Scientist: The target is the UPF0122 protein NCTC13149_01053 from Peptoniphilus: MEDKFFRINTLMDFYGSLLPQKQRRVMSMYYIYDCSLNEIANEFNISKQAVSDNMKRAENNLENYEKKLKLIDITKKRDKETLLKKEKLEKYFDEFEKNSREYDKVLYKKIKTLILE

The starting nanobody, numbered sequentially along its chain, is: QVKLEESGGGLVQAGGSLRLSCAASERSSSILNMAWFRQAPGAEREFVAVIGMKRGRTYYADSVKGRFTISRDNAKVTVYLQMNNLKREDTAVYFCAVRVRPGFVLNPASMDYWGQGTQVTVSS

Modelled complex:
């Protein structure tokens, strides 16, 4: 579903601080600052292949962190549940407004706004 | 403050093509990347394509890879999205966005400035 670029960016957001410093710096230069492999190789005085190998190890470390910690998965599940609850509440508010005639509209609007905020 | 203005949307038949443009109101050396997102009715805004402002490196969502091309003109700070072989599932409002803060996440919450969007409708 998601592009590898998007996946790695998400993993770096959650787990980048857990990477060895050199791996984090290399990944930042590539994914944040749009540096070429040559530019990164020059910065660290290493070969392009060494940069590529470093990045692959970083990617493997990040995926392993998610396999063990599952923070991305937990966050996605929580966000989905929150969205579903909001959708139900919006439907119930619409139904109440349509089918009810006598209620404190000022208080009701305050409650609705607070809940759907 | 970066203002973004999209253009080029419209109605097109399946298999057709459209080219979207996004013009930034000013040049800014702090812009790290420019991206396109889209939102279909009843769906969350989703990533489409991004281009890095230093080297022009591009990345695409799997659903559009091979059909869409993102490009830029740094002199005008204008980004283009060439959309070929359009399908009904490509129907959405397309948003231009920019990132100026360092970060690793290219989801809607991580983008710093948004355009107002342009409608693309693909008919069968």
């Amino acid at each position: 579903m998601e592009d590898k670029f998007f996946r790695i960016n998400t993993l770096m957001d959650f787990y980048g601080s857990l990477l060895p410093q050199k791996q984090r710096r290399v990944m930042s230069m590539y994914y944040i600052y749009d540096c070429s492999l040559n530019e990164i190789a020059n910065e660290f005085n290493i070969s392009k292949q060494a940069v590529s190998d470093n990045m692959k190890r970083a990617e493997n470390n990040l995926e392993n962190y998610e396999k063990k910690l599952k923070l991305i998965d937990i966050t996605k599940k929580r966000d989905k549940e929150t969205l579903l609850k909001k959708e139900k509440l919006e439907k119930y508010f619409d139904e109440f407004e349509k089918n009810s005639r006598e209620y404190d509209k000022v208080l009701y609007k305050k409650i609705k706004t607070l809940i759907l905020e | 403050q970066v203002k973004l203005e999209e253009s080029g949307g419209g109605l097109v038949q399946a298999g057709g093509s459209l080219r979207l443009s996004c013009a930034a109101s000013e040049r800014s050396s702090s812009i790290l990347n420019m991206a396109w997102f889209r939102q279909a009715p009843g769906a969350e805004r989703e990533f489409v394509a991004v281009i890095g402002m230093k080297r022009g490196r591009t990345y695409y969502a799997d659903s559009v890879k091979g059909r869409f091309t993102i490009s830029r003109d740094n002199a005008k700070v204008t980004v283009y999205l060439q959309m070929n072989n359009l399908k009904r599932e490509d129907t959405a409002v397309y948003f231009c966005a920019v990132r100026v803060r360092p970060g690793f996440v290219l989801n809607p919450a991580s983008m710093d400035y948004w355009g107002q969007g342009t409608q693309v409708t693909v008919s069968s």

Colleague: All the structures and outcomes here are computed predictions, and none is a laboratory measurement.

Scientist: What happens with the binder edits R57->Y in CDR2 and F104->I in CDR3?

Colleague: The variant underperforms the starting design in silico. R57 originally forms a salt bridge with target D34 and hydrogen bonds to the backbone of target Y30 and C35, while F104 lies against target N9, M12, S28, Y31 and I32. The variant has no reliable pose. Losing the charge or the broad aromatic ring could each matter, but the pair cannot tell us which.

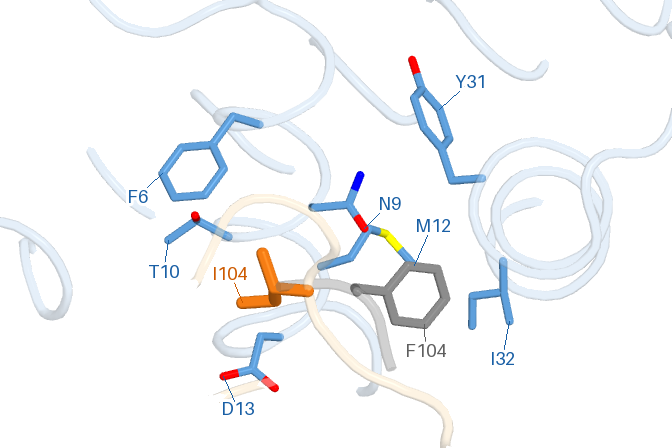
F104->I laid onto the earlier pose near target M12, Y31 and I32, with the old side chain gray, the new one orange and target residues blue. Only one of the repeated predictions is pictured each time, with dashes for its possible hydrogen bonds; the text counts only contacts that most of the models share.

Scientist: And R57->K by itself?

Colleague: Predicted affinity is about the same, so arginine stays. Lysine keeps the positive charge, but trades arginine's contacts for a hydrogen bond to target Y30. Meanwhile binder R55 picks up a salt bridge with target D34, which may compensate.

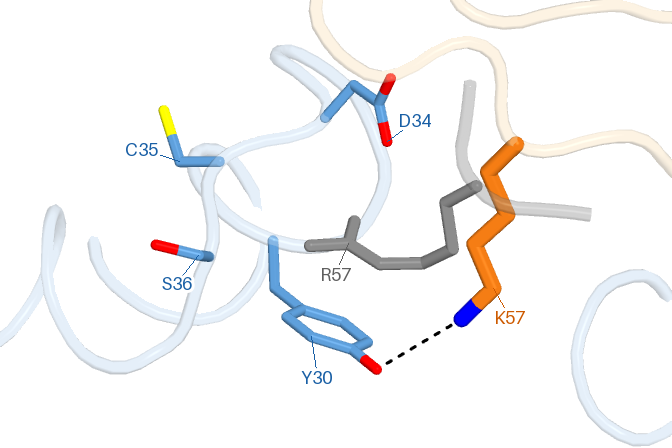
R57->K beside target Y30, D34, C35 and S36.

Scientist: How about G56->L with Y59->I, both in CDR2?

Colleague: That is a predicted loss, and the starting design stands. The backbone of G56 hydrogen bonds to target D34, and Y59 rests on target F5. The variant cannot be placed with confidence. Glycine allows backbone shapes that leucine resists, so the loop may be strained, though removing the tyrosine ring could also contribute.

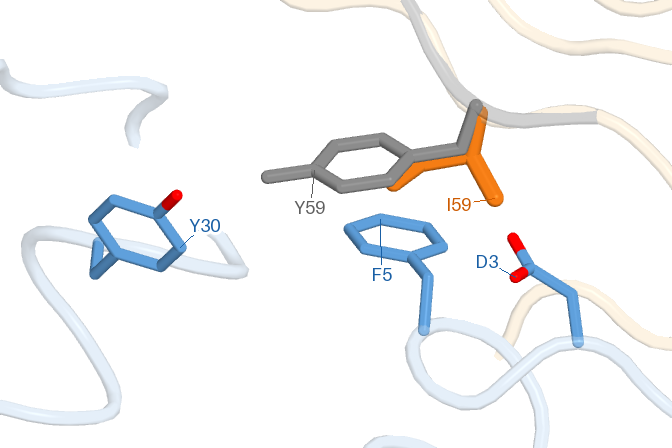
Y59->I laid onto the earlier pose, with target D3, F5 and Y30.

Scientist: What does K54->H in CDR2 do?

Colleague: It outperforms the start in silico and becomes the best design so far. Lysine touches target D34 and forms a salt bridge with target E39. Histidine keeps the D34 contact, hydrogen bonds to E39, and packs against both E39 and target C35. A compact polar ring seems to suit this spot better than a flexible charged chain.

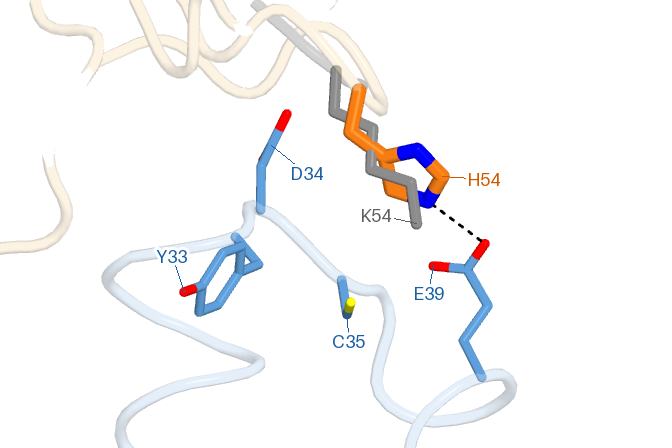
K54->H among target Y33, D34, C35 and E39.

Scientist: With H54 in place, what about R57->Y alone?

Colleague: Predicted affinity is far lower, so R57 remains. No dependable pose emerges, and this time only one edit is responsible. Tyrosine cannot reproduce the salt bridge with target D34. Since lysine is tolerated, I infer that the position favors a long, flexible, positive side chain.

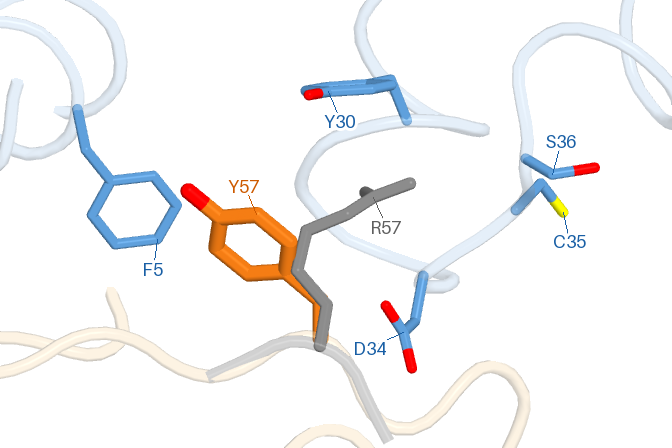
R57->Y laid onto the earlier pose, with target F5, Y30, D34, C35 and S36.

Scientist: What comes of M53->V and G56->S in CDR2?

Colleague: A large predicted loss, and neither edit is kept. M53 only grazes target D34, whereas G56 makes its backbone hydrogen bond there. The variant's placement is uncertain. Even serine may be too much at 56, or the branched valine may reshape the loop.

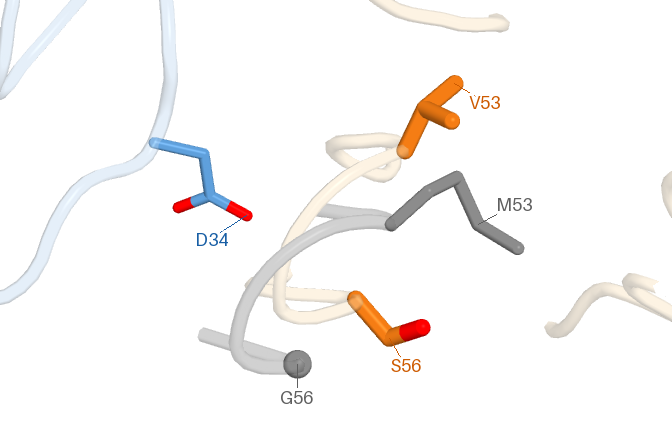
M53->V and G56->S near target D34.

Scientist: How does L32->F in CDR1 fare?

Colleague: It underperforms the best design so far in silico, so leucine stays. Both side chains pack against target Y33, and the differences appear in CDR2. Binder H54 loses its packing on target C35 and E39, and G56 loses its hydrogen bond to target D34. New contacts from binder R55 to D34, and from R57 to target F5 and Y30, apparently fail to compensate. The larger ring may shift how the nanobody sits.

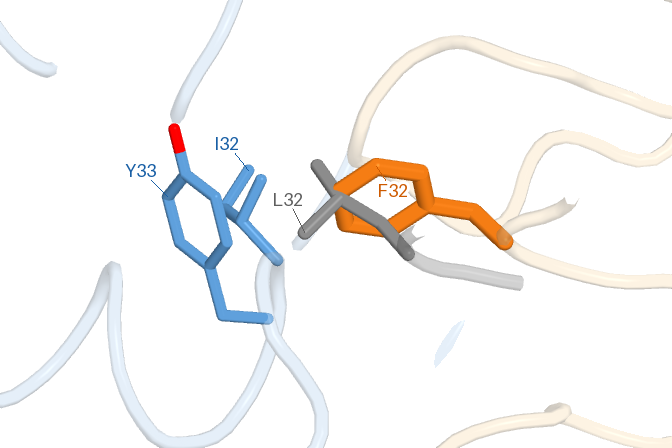
L32->F next to target I32 and Y33.

Scientist: And H54->Y?

Colleague: Here the predicted loss is large, and histidine is retained. H54 fits against target D34, C35 and E39, while the tyrosine variant yields no trustworthy pose. Being aromatic is evidently not enough. Tyrosine may be too bulky and rigid for a site that accepts histidine or a pliable lysine.

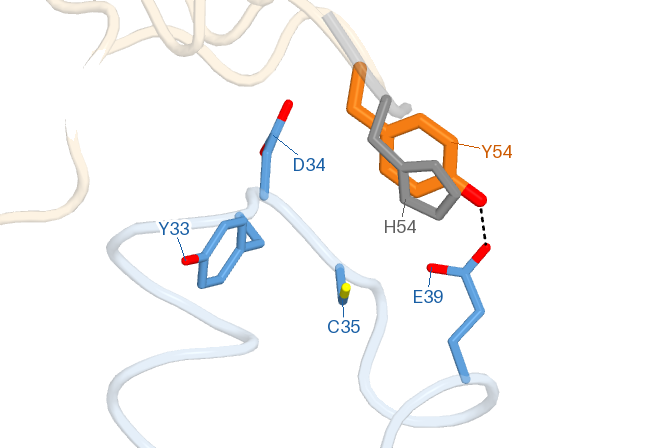
H54->Y with target Y33, D34, C35 and E39.

Scientist: What about L32->I together with G56->R?

Colleague: Predicted affinity is much lower, and both are dropped. Without a credible pose, I cannot say what becomes of binder L32's contact with target Y33 or G56's bond to target D34. All three variants replacing G56 fare poorly, which suggests that glycine matters, although each carries a second edit.

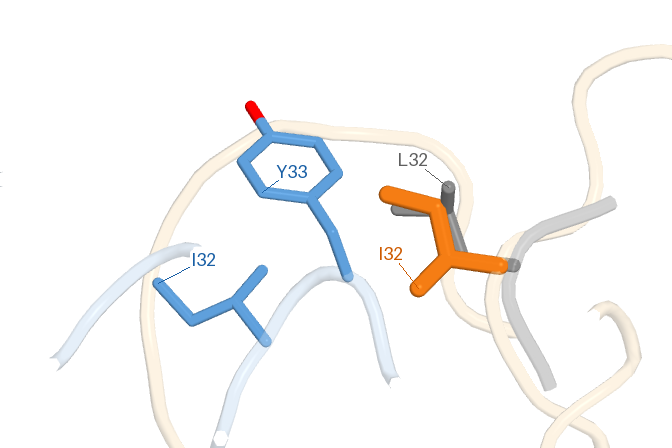
Binder L32->I beside target I32 and Y33.

Scientist: In CDR3, what do V105->G and L106->F do?

Colleague: They bring a predicted gain, and both join H54 in the best design so far. Valine packs against target D13, whereas glycine makes a backbone hydrogen bond to target N9. Leucine touches only target F5 at this stage, but phenylalanine reaches F5, F6 and N9. Binder F104 also gains contact with D13, and R57 hydrogen bonds to target Y30. Glycine may let the loop settle closer while the new ring covers the aromatic patch, but their contributions cannot be separated.

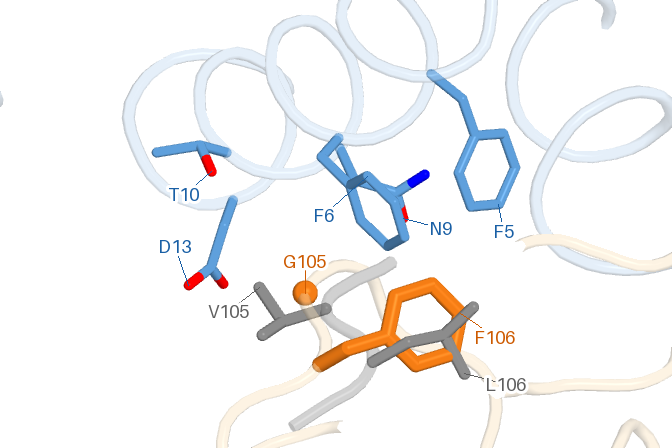
V105->G and L106->F with target F5, F6, N9, T10 and D13.

Scientist: How about G52->A in CDR2?

Colleague: Predicted affinity is essentially unchanged, so glycine stays. Alanine turns a marginal contact with target D34 into packing. Binder R55 gains a salt bridge with D34 and hydrogen bonds to the backbone of D34 and C35, while binder H54 and R57 lose contacts with C35. The exchanges seem to cancel.

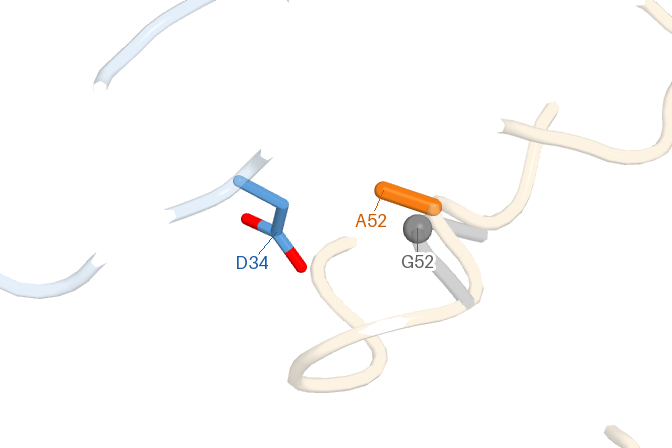
G52->A near target D34.

Scientist: And G52->D with Y59->I?

Colleague: This variant underperforms by a wide margin in silico and is set aside. G52 sits just by target D34, and Y59 now lies against target F5 and F6. There is no convincing pose for the variant. An aspartate could be repelled by D34, though isoleucine at 59 may share the blame.

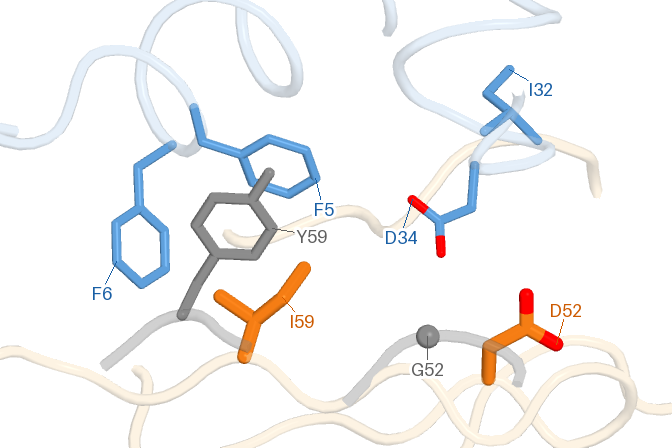
G52->D and Y59->I with target F5, F6, I32 and D34.

Scientist: What about G52->M with Y59->T?

Colleague: Predicted affinity is higher, making this the best design so far. Methionine reaches target F5 and D34, spanning space that glycine leaves open. Threonine keeps tyrosine's contacts with target F5 and F6 and adds a hydrogen bond to target D3. The contacts of binder R55, H54 and R57 rearrange as they do with alanine at 52. An uncharged, flexible chain and a small hydroxyl both look suitable, but the gain belongs to the pair.

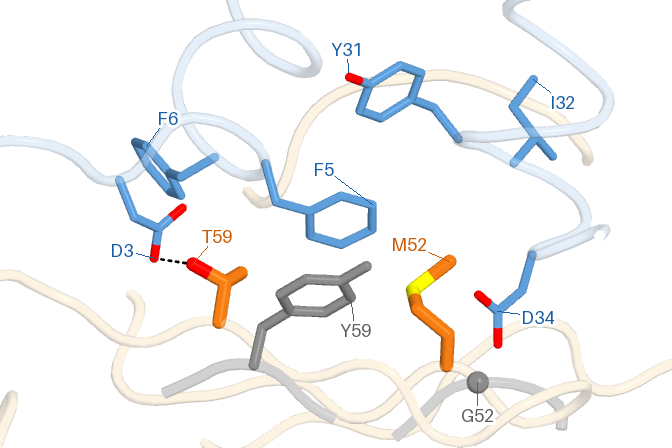
G52->M and Y59->T with target D3, F5, F6, Y31, I32 and D34.

Scientist: What is the result of T59->I and G105->D?

Colleague: A predicted loss, so T59 and G105 remain. Isoleucine still touches target F5 and F6, but has no hydroxyl to bond with target D3. Aspartate gives up glycine's backbone bond to target N9 and puts a negative charge near target D13. Binder M52 also loses contact with F5, and F106 with N9. Either the missing bonds or the repulsion could be responsible.

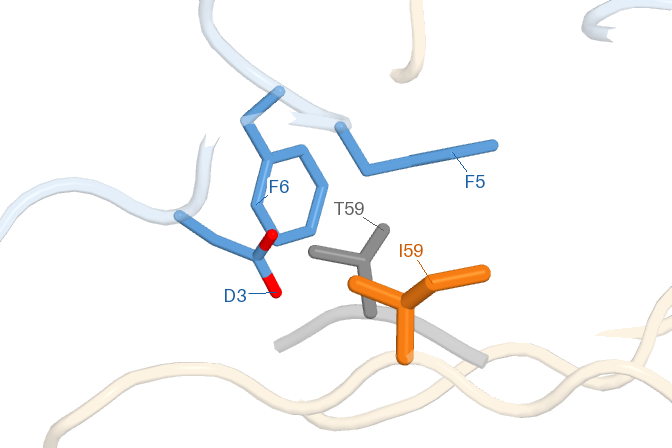
T59->I with target D3, F5 and F6.

Scientist: And R55->P in CDR2 with F104->R in CDR3?

Colleague: Predicted affinity is far lower, and neither is adopted. R55 engages target D34, C35 and S36 through a salt bridge, hydrogen bonds and packing. F104 nestles among target M12, D13, M27, S28, Y31 and I32. The variant has no well-defined pose. Proline removes a charge and a backbone donor, while arginine brings charge to a largely hydrophobic site, so either might be disruptive.

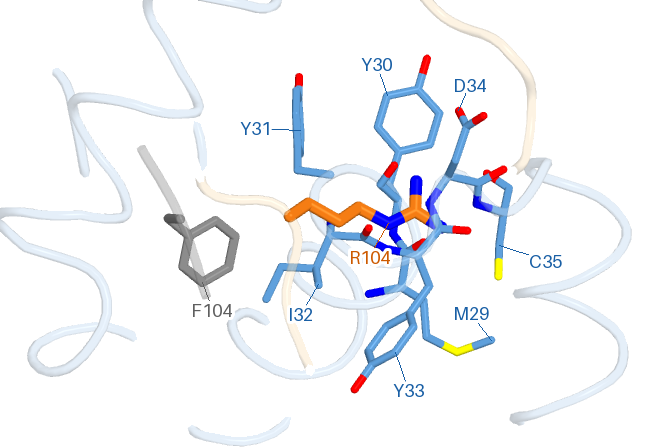
F104->R laid onto the earlier pose, with target M29 through C35.

Scientist: Which design comes out best overall?

Colleague: The one carrying G52->M, K54->H, Y59->T, V105->G and L106->F. Its predicted affinity is far higher than the start's, and its interface is modelled with confidence. Its sequence is: QVKLEESGGGLVQAGGSLRLSCAASERSSSILNMAWFRQAPGAEREFVAVIMMHRGRTTYADSVKGRFTISRDNAKVTVYLQMNNLKREDTAVYFCAVRVRPGFGFNPASMDYWGQGTQVTVSS

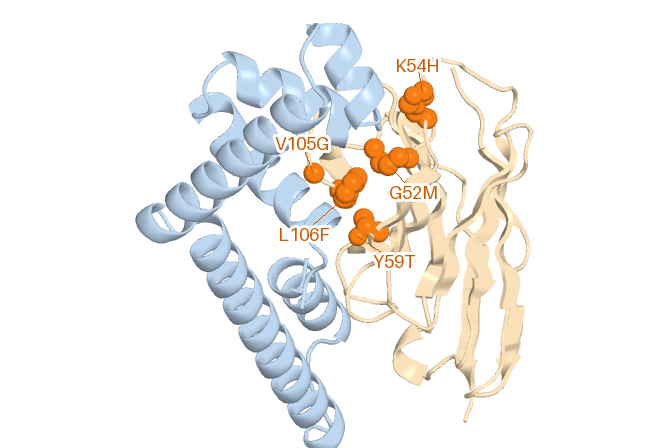
The whole final complex, with the target pale blue, the binder pale orange and side chains that differ from the start as orange spheres.

Scientist: So what does this target want from a binder?

Colleague: The predictions favor a CDR2 built around target D34, with positive side chains at 55 and 57 and glycine at 56. They favor histidine at 54 toward target E39, and leucine at binder 32 against target Y33. Around target F5 and F6, they favor methionine at 52 and phenylalanine at 106, with threonine at 59 also bonding to target D3. The best design also keeps phenylalanine at 104 against target M12, Y31 and I32, and uses glycine at 105 to meet target N9.

The clearest things to avoid, from single edits, are tyrosine at 54 or 57 and phenylalanine at 32. Paired edits argue more tentatively against acidic residues facing target D34 or D13, isoleucine at 59, proline at 55, and replacing binder G56 or F104.